# Side-chain replacements in a minibinder for a CBS domain-containing protein

The target is a CBS domain-containing protein.

Target sequence: MNILFFLTPKSDVAYIYDSYSLRQVLEKMEYHRYSCIPIIGENGKYVGTITEGDLLWGLKNRGDLNLKAAEEIPITSFKRRANYTPVRVDSDMEDLLDKAMRQNFVPVIDDQKNFIGIVTRRDIMQYICSERQNKNKKECKTYVQHATV

Starting binder sequence: MSAREAYRIARAAIREIRKRSGTPKEFVHALLDFFEANPEVQEFFEAAMMQDDGIQGSPAARARRAQ

Predicted structure:
Amino acid sequence: MNILFFLTPKSDVAYIYDSYSLRQVLEKMEYHRYSCIPIIGENGKYVGTITEGDLLWGLKNRGDLNLKAAEEIPITSFKRRANYTPVRVDSDMEDLLDKAMRQNFVPVIDDQKNFIGIVTRRDIMQYICSERQNKNKKECKTYVQHATV
Amino acid sequence: MSAREAYRIARAAIREIRKRSGTPKEFVHALLDFFEANPEVQEFFEAAMMQDDGIQGSPAARARRAQ
Repeated sequence: MNILFFLTPKSDVAYIYDSYSLRQVLEKMEYHRYSCIPIIGENGKYVGTITEGDLLWGLKNRGDLNLKAAEEIPITSFKRRANYTPVRVDSDMEDLLDKAMRQNFVPVIDDQKNFIGIVTRRDIMQYICSERQNKNKKECKTYVQHATV
Repeated sequence: MSAREAYRIARAAIREIRKRSGTPKEFVHALLDFFEANPEVQEFFEAAMMQDDGIQGSPAARARRAQ
């Protein structure tokens, strides 16, 4: 099975570089209203994902919320939870769903660890709901109602 | 049924369905049949997948993909 069917390609993904400052990250996340965002190396490799929770706790541990200083704080100085592990492009639906049940999105890498995009829970569930409509429309309606509230 | 037990049952079912499914459509149809027969596991799966912590894909990006 080919997980590229669900892929949001890198060109459509908001991401940051590991050279970004805290200020640049906050601006990017605010603009897109994201609670988490992938971090990519300058060489195109997937580095990890940083979340609002990582930022909140990192700022608390620094003892202030001085946003003027944020230009001088490298994003790499923040600890990240290591629960945004990627799948390879040749992974199957078992690997994809296992991670999606535990992560908001699943980063996708090629065999050289280049970041090629993400798969979101929403894109997976939209496909499941679409296939439910081909068999039965009840499940799709229930999911959509939960997602909108 | 506990959330841990439901998760293990869901993973086992996904693994078995993957073995017999050649396409994403076949996989999803079999998964839906499994959930219909196992509503407590379905409830767990939906709850896990509906936790939306501010995911990628702005409305504009999703609209562009839908084209």

All structures and binding outcomes here are computed predictions, not experimental measurements.

## H29D

By the model, H29D makes the binder far less likely to bind than the starting design, which serves as the template. In helix 2, the binder's His29 hydrogen-bonds to the target's Glu131 and rests against Lys135. The variant has no reliable predicted placement. Aspartate is shorter and brings a negative charge toward Glu131, so it probably exchanges a hydrogen bond for repulsion.

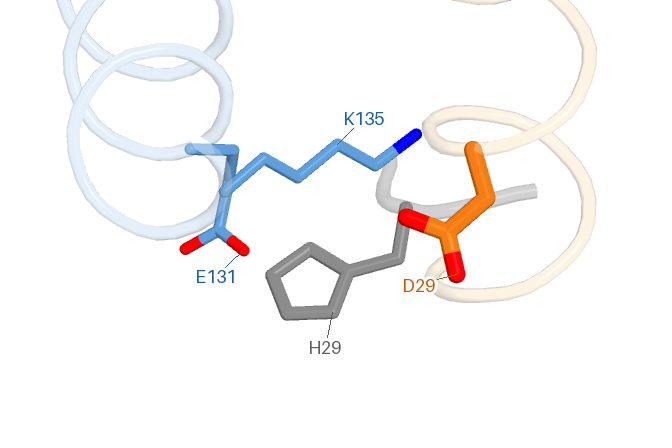
H29D, with the old side chain in gray, the new one in orange, and target residues Glu131 and Lys135 in blue. The close-ups each come from a single predicted structure, whose polar contacts are dashed; some don't hold up in repeat predictions, and the text doesn't count them.

## H29T and D53L

With H29T and D53L together, predicted binding is much less likely. Threonine may be too short to reach the target's Glu131, while leucine cannot reproduce the hydrogen bond from Asp53, in the binder's loop, to the target's Asn104. The complex is too uncertain to show which loss matters.

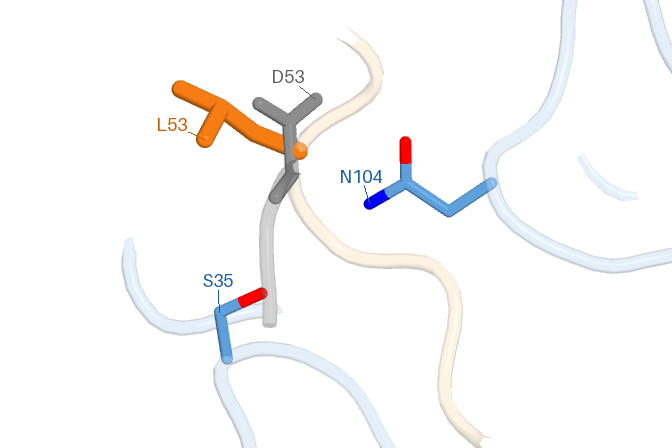
D53L beside target Ser35 and Asn104, with the variant superimposed on the template's pose.

## E46P

The model rates E46P far less likely to bind. The binder's Glu46 has no persistent target contact in this template, but it lies in helix 3, next to Phe45 and a turn from Met49, both of which meet the target's Met101 and Met125. Proline lacks a backbone amide hydrogen and probably distorts the helix that presents them.

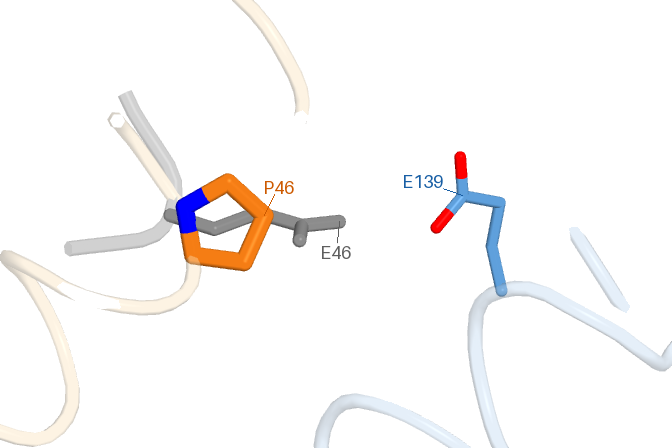
E46P and target Glu139, with the variant overlaid on the template's pose.

## R11K and A48W

Pairing R11K with A48W gives a variant that is less likely to bind, by the model. Arg11, in binder helix 1, forms a salt bridge with the target's Asp98, and Ala48, in helix 3, grazes the target's Met101 and Arg121. Lysine keeps the charge but alters its reach, and tryptophan may crowd the space around alanine. Either could be responsible.

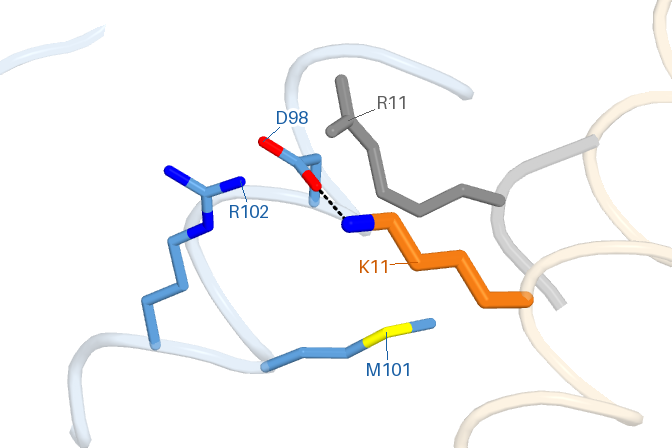
R11K with target Asp98, Met101 and Arg102.

## G54L and G57I

The computed likelihood of binding falls steeply with G54L and G57I. In the binder's loop, Gly54 shares a backbone hydrogen bond with the target's Ser35, whereas Gly57 has no lasting partner. Glycine permits backbone shapes that are difficult for other residues, especially β-branched isoleucine, so loop strain is plausible, though it cannot be assigned to either replacement.

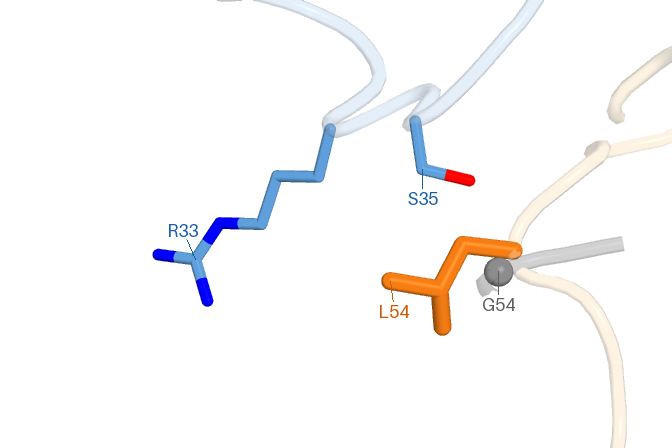
G54L near target Arg33 and Ser35.

## H29K and M50Y

A variant carrying H29K and M50Y is predicted to be far less likely to bind. Lysine could in principle pair with the target's Glu131, as the binder's His29 does, but it also brings positive charge near the target's Lys135. Met50, in binder helix 3, has no stable contact to lose, although a bulky tyrosine could impose its own cost.

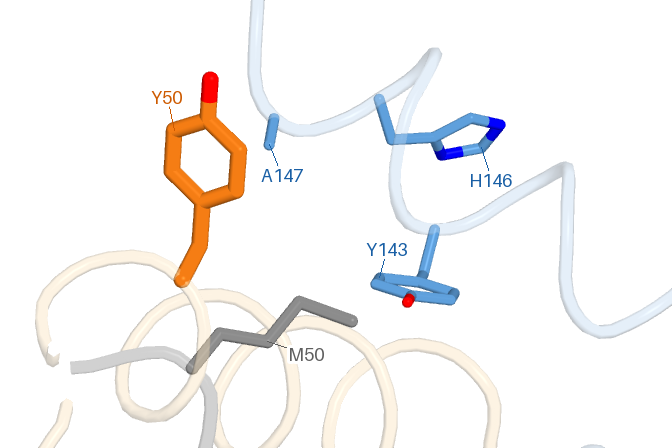
M50Y with target Tyr143, His146 and Ala147.

## R11M

R11M makes the design far more likely to bind, by the model. The binder's Arg11 forms a salt bridge with the target's Asp98; methionine gives this up and lies across Glu94, Asp98 and Met101 of the same target helix. Elsewhere, the binder's Gln51 loses its backbone hydrogen bond to the target's Arg121.

A flexible, nonpolar side chain apparently suits this position, perhaps because it extends the hydrophobic contact around the target's Met101 without the cost of stripping water from a charged group. A salt bridge need not be the best use of a position that faces an acid. This variant becomes the template.

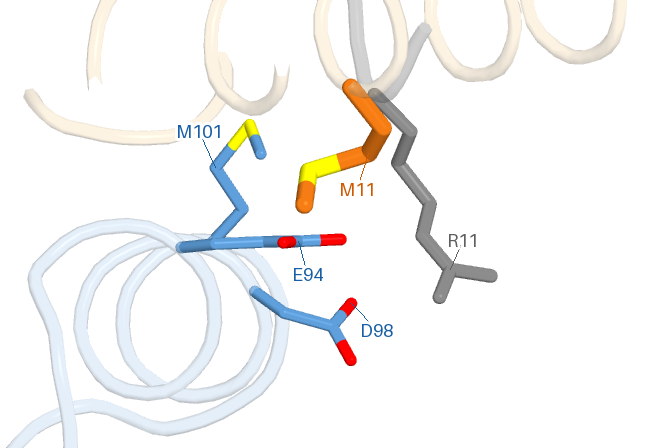
R11M with target Glu94, Asp98 and Met101.

## F27V and M50D

Against the new template, F27V with M50D is much less likely to bind in the prediction. Phe27, in binder helix 2, meets the target's Met1, Met93 and Leu97, and the binder's Met50 now touches the target's Met125. Valine probably underfills the first hydrophobic patch, while aspartate puts a charge against the second.

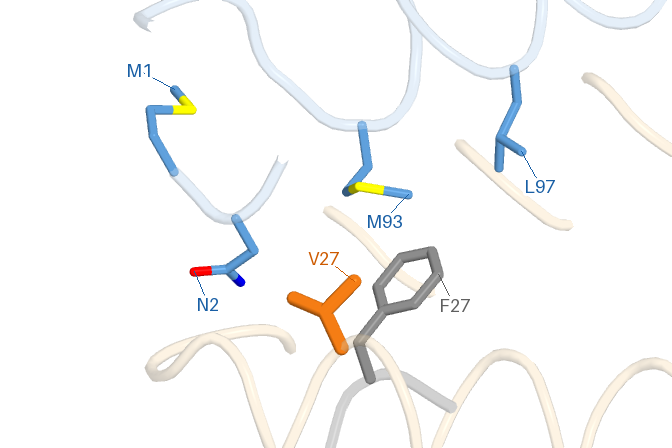
F27V among target Met1, Asn2, Met93 and Leu97.

## R15N and L32E

Modelled binding becomes far less likely with R15N and L32E. The binder's Arg15 forms a salt bridge from helix 1 to the target's Glu94, which neutral asparagine cannot preserve. Leu32, in binder helix 2, leans on the target's Arg132. Glutamate might seem a good partner for that arginine, but any such attraction fails to rescue the pair.

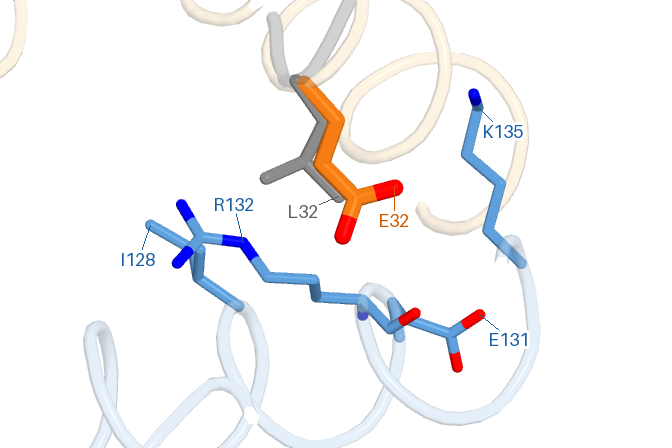
L32E with target Ile128, Glu131, Arg132 and Lys135, the variant overlaid on the template's pose.

## F45L

F45L alone leaves the design far less likely to bind, according to the model. From helix 3, the binder's Phe45 spans the target's Met101, Met125 and Ile128. Leucine is also hydrophobic, yet the variant finds no dependable placement, suggesting that this patch needs the size and flat face of the ring.

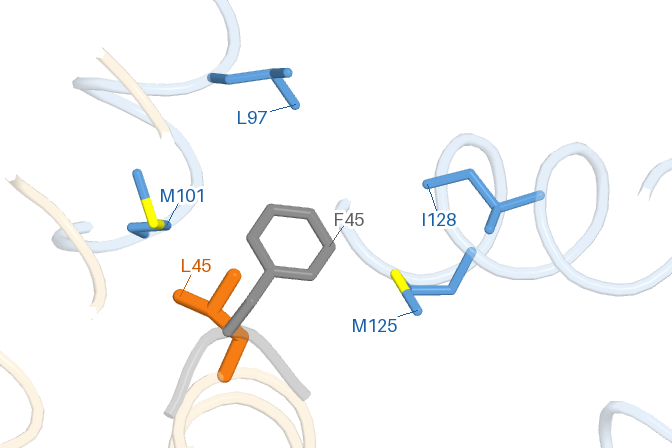
F45L with target Leu97, Met101, Met125 and Ile128, the variant superimposed on the template's pose.

## H29F and R65A

The model judges H29F with R65A much less likely to bind. The binder's Phe29 still lies against the target's Glu131 and Lys135, but cannot make histidine's hydrogen bond. In binder helix 4, Arg65 touches the target's Thr8, whereas alanine only brushes Arg122. A new contact from the binder's Lys25 to Glu131 does not compensate. The missing hydrogen bond is a plausible cause, though R65A may contribute.

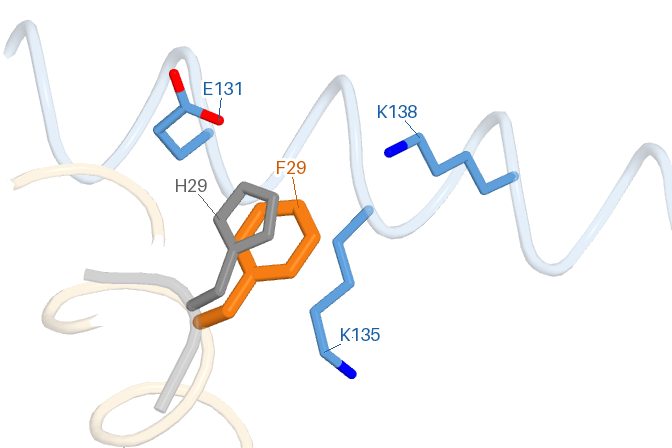
H29F with target Glu131, Lys135 and Lys138.

## R15M and E46N

Together, R15M and E46N sharply lower the predicted likelihood of binding. In this template the binder's Arg15 pairs with the target's Glu94, and the binder's Glu46 with the target's Arg132. Both replacements are neutral, so the loss of these salt bridges probably matters, in unknown proportions.

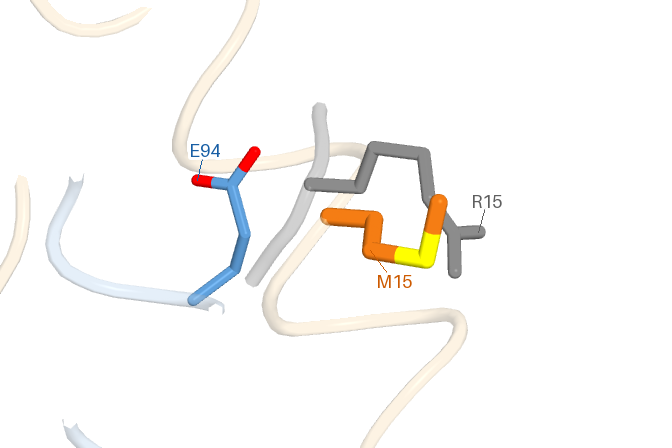
R15M beside target Glu94.

## G54Y

The G54Y variant is about as likely to bind as the template, by the model, and is not carried forward. Glycine's backbone hydrogen bond to the target's Ser35 gives way to contact between the new ring and the target's Tyr34. This loop position evidently accepts bulk, which casts suspicion on G57I in the earlier pair with G54L.

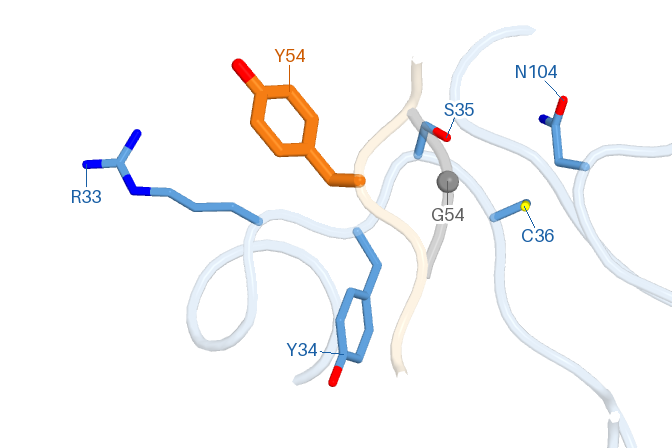
G54Y with target Arg33, Tyr34, Ser35, Cys36 and Asn104.

## D53L

On its own, D53L leaves the computed likelihood of binding essentially unchanged, and the template stands. Leucine rests against the target's Asn104 instead of hydrogen-bonding to it. The binder's Gln51 regains its backbone bond to target Arg121, while the binder's Ile55 loses contact with target Tyr34. This tolerance points to H29T as the probable liability when the two are combined.

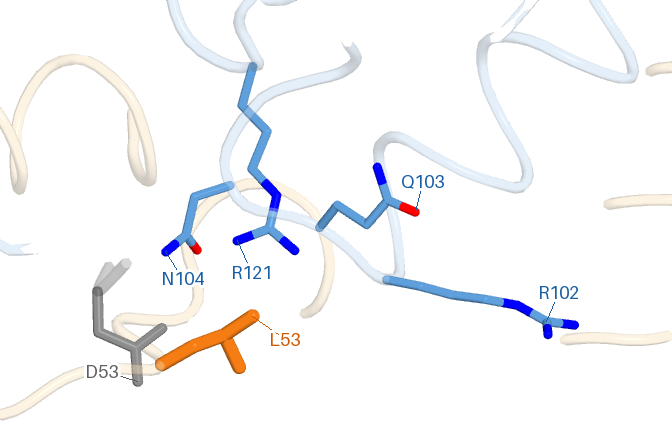
D53L with target Arg102, Gln103, Asn104 and Arg121, the template overlaid on the variant's pose.

## A3D and P24V

With A3D and P24V, the design is more likely to bind, by the model. Near the start of binder helix 2, Pro24 touches the target's Met1, Phe5 and Tyr127; valine keeps these neighbors and adds Phe6. Along the same helix, Lys25 and Leu32 gain contact with the target's Glu131, and Glu36 gains a salt bridge to the target's Lys135. The binder's Ile55 loses its contact with target Tyr34.

Binder position 3 has no consistent partner as either alanine or aspartate. A closer fit of valine to the aromatic patch is therefore an attractive explanation, but neither replacement is tested alone. Both enter the template.

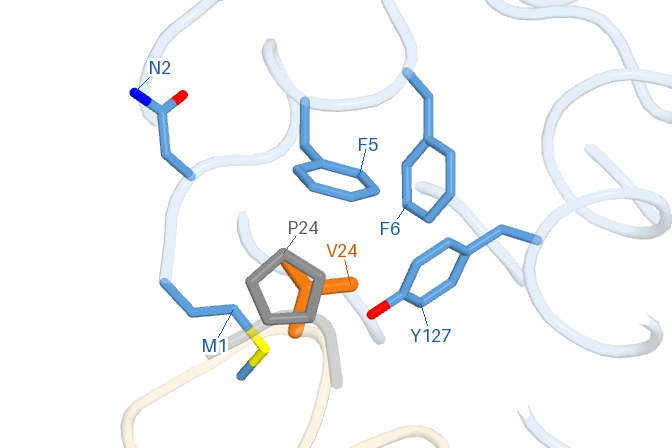
P24V with target Met1, Asn2, Phe5, Phe6 and Tyr127.

## A48D and G57Q

Adding A48D and G57Q makes predicted binding far less likely. The binder's Ala48 sits against the target's Met101, where aspartate would press a charge onto a nonpolar surface. The binder's Gly57 only skims the target's Tyr34, but glutamine could restrict the loop. The two effects cannot be separated.

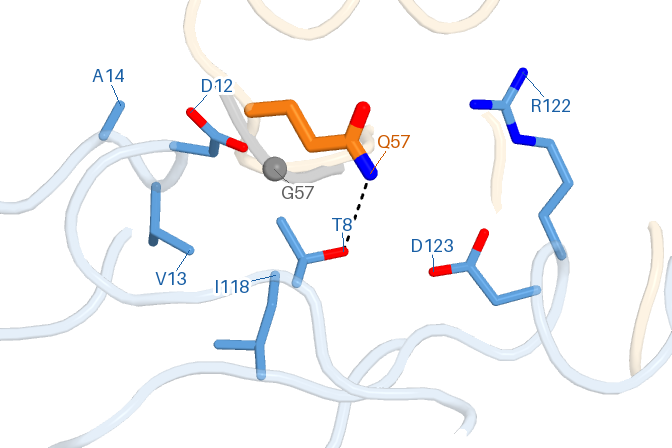
G57Q with target Thr8, Asp12, Val13, Ala14, Ile118, Arg122 and Asp123.

## Y7F and F45S

The combination of Y7F and F45S is much less likely to bind in the model. Tyr7, in binder helix 1, lies on the target's Met101 and hydrogen-bonds to Asp98 and Arg102; phenylalanine lacks the necessary hydroxyl. Serine at binder position 45 removes the ring from its hydrophobic patch. Given the result for F45L, that loss may suffice, leaving the cost of Y7F unknown.

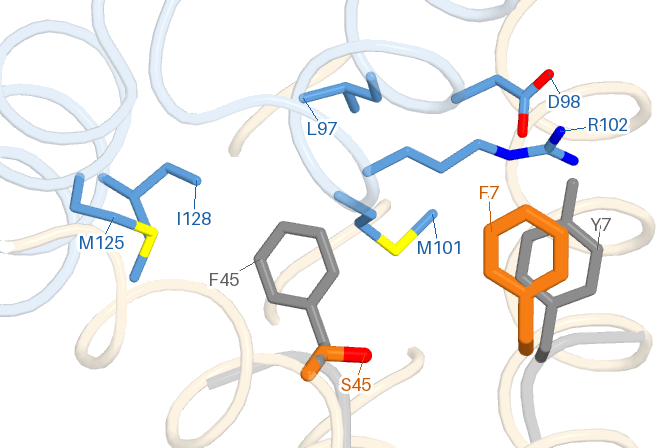
Y7F and F45S with target Leu97, Asp98, Met101, Arg102, Met125 and Ile128, the variant overlaid on the template's pose.

## V28D and E46S

By the model, V28D with E46S is far less likely to bind. Val28, in binder helix 2, nestles against the target's Tyr127, Ile128 and Glu131, so aspartate would face both nonpolar groups and a like charge. Serine at binder position 46 also forfeits the salt bridge to the target's Arg132. Both changes may contribute.

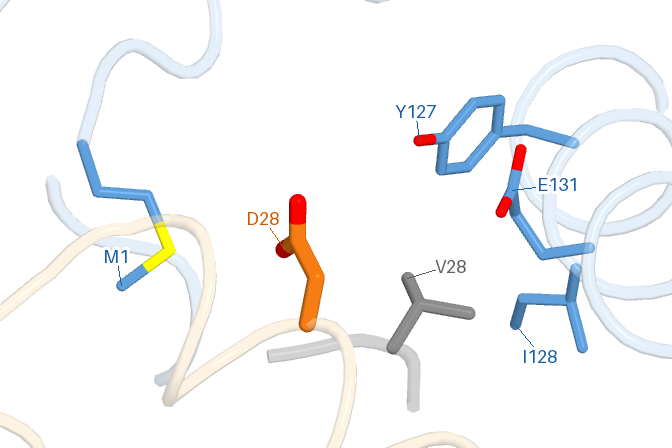
V28D with target Met1, Tyr127, Ile128 and Glu131, the variant superimposed on the template's pose.

## G54M and A61Y

G54M and A61Y make little difference to the predicted likelihood of binding, and neither is kept. The binder's Gly54 has no settled contact in this template, and methionine only grazes the target's Tyr34, Ser35, Asn104 and Phe105. Position 61, in binder helix 4, lacks a regular partner before and after. A new backbone hydrogen bond from the binder's Ala48 to target Arg121 brings no evident benefit.

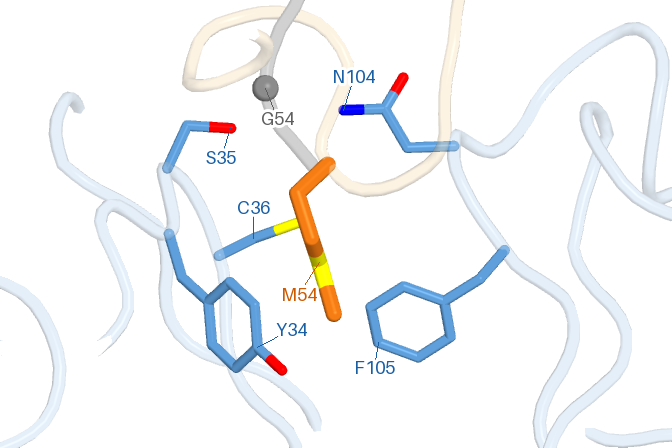
G54M with target Tyr34, Ser35, Cys36, Asn104 and Phe105.

## What the target wants from a binder

The best design carries A3D, R11M and P24V. By the model, it is far more likely to bind than the starting design, and its interface is predicted with confidence.

Final binder sequence: MSDREAYRIAMAAIREIRKRSGTVKEFVHALLDFFEANPEVQEFFEAAMMQDDGIQGSPAARARRAQ

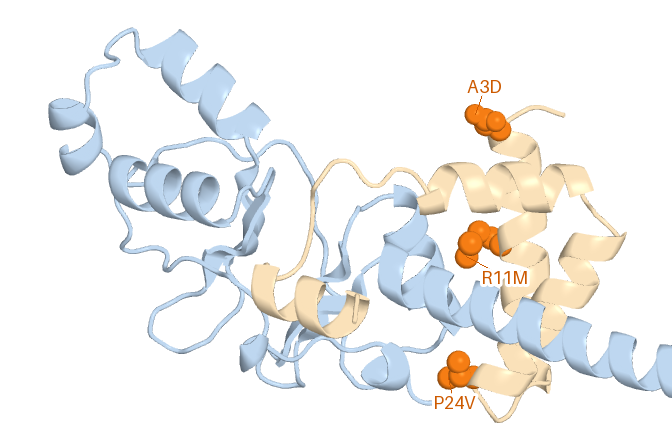
The whole final complex, with the target in pale blue, the binder in pale orange, and the side chains that differ from the start as orange spheres.

The predictions favor a hydrophobic center laid against the target's helices. The clearest preferences are for methionine at binder position 11 and phenylalanine at 45, both beside the target's Met101. Paired replacements also support a large ring at 27 and small nonpolar residues at 24, 28 and 48. The binder's Ile14 and Met49 belong to this surface but are untested.

Around that center, the predictions favor matched polar partners, above all the binder's His29 opposite the target's Glu131. With less certainty, they support keeping the binder's Arg15 and Glu46 for the target's Glu94 and Arg132. The binder's Tyr7, Arg18, Asp33 and Glu36 add polar contacts of undetermined value, while loop positions 53 and 54 accept larger nonpolar or aromatic residues without gain.

The changes to avoid, on this computed evidence, are shrinking the central aromatic residues, placing acids against nonpolar patches, replacing His29, putting proline within helix 3 and, more tentatively, giving up the binder's Gly57.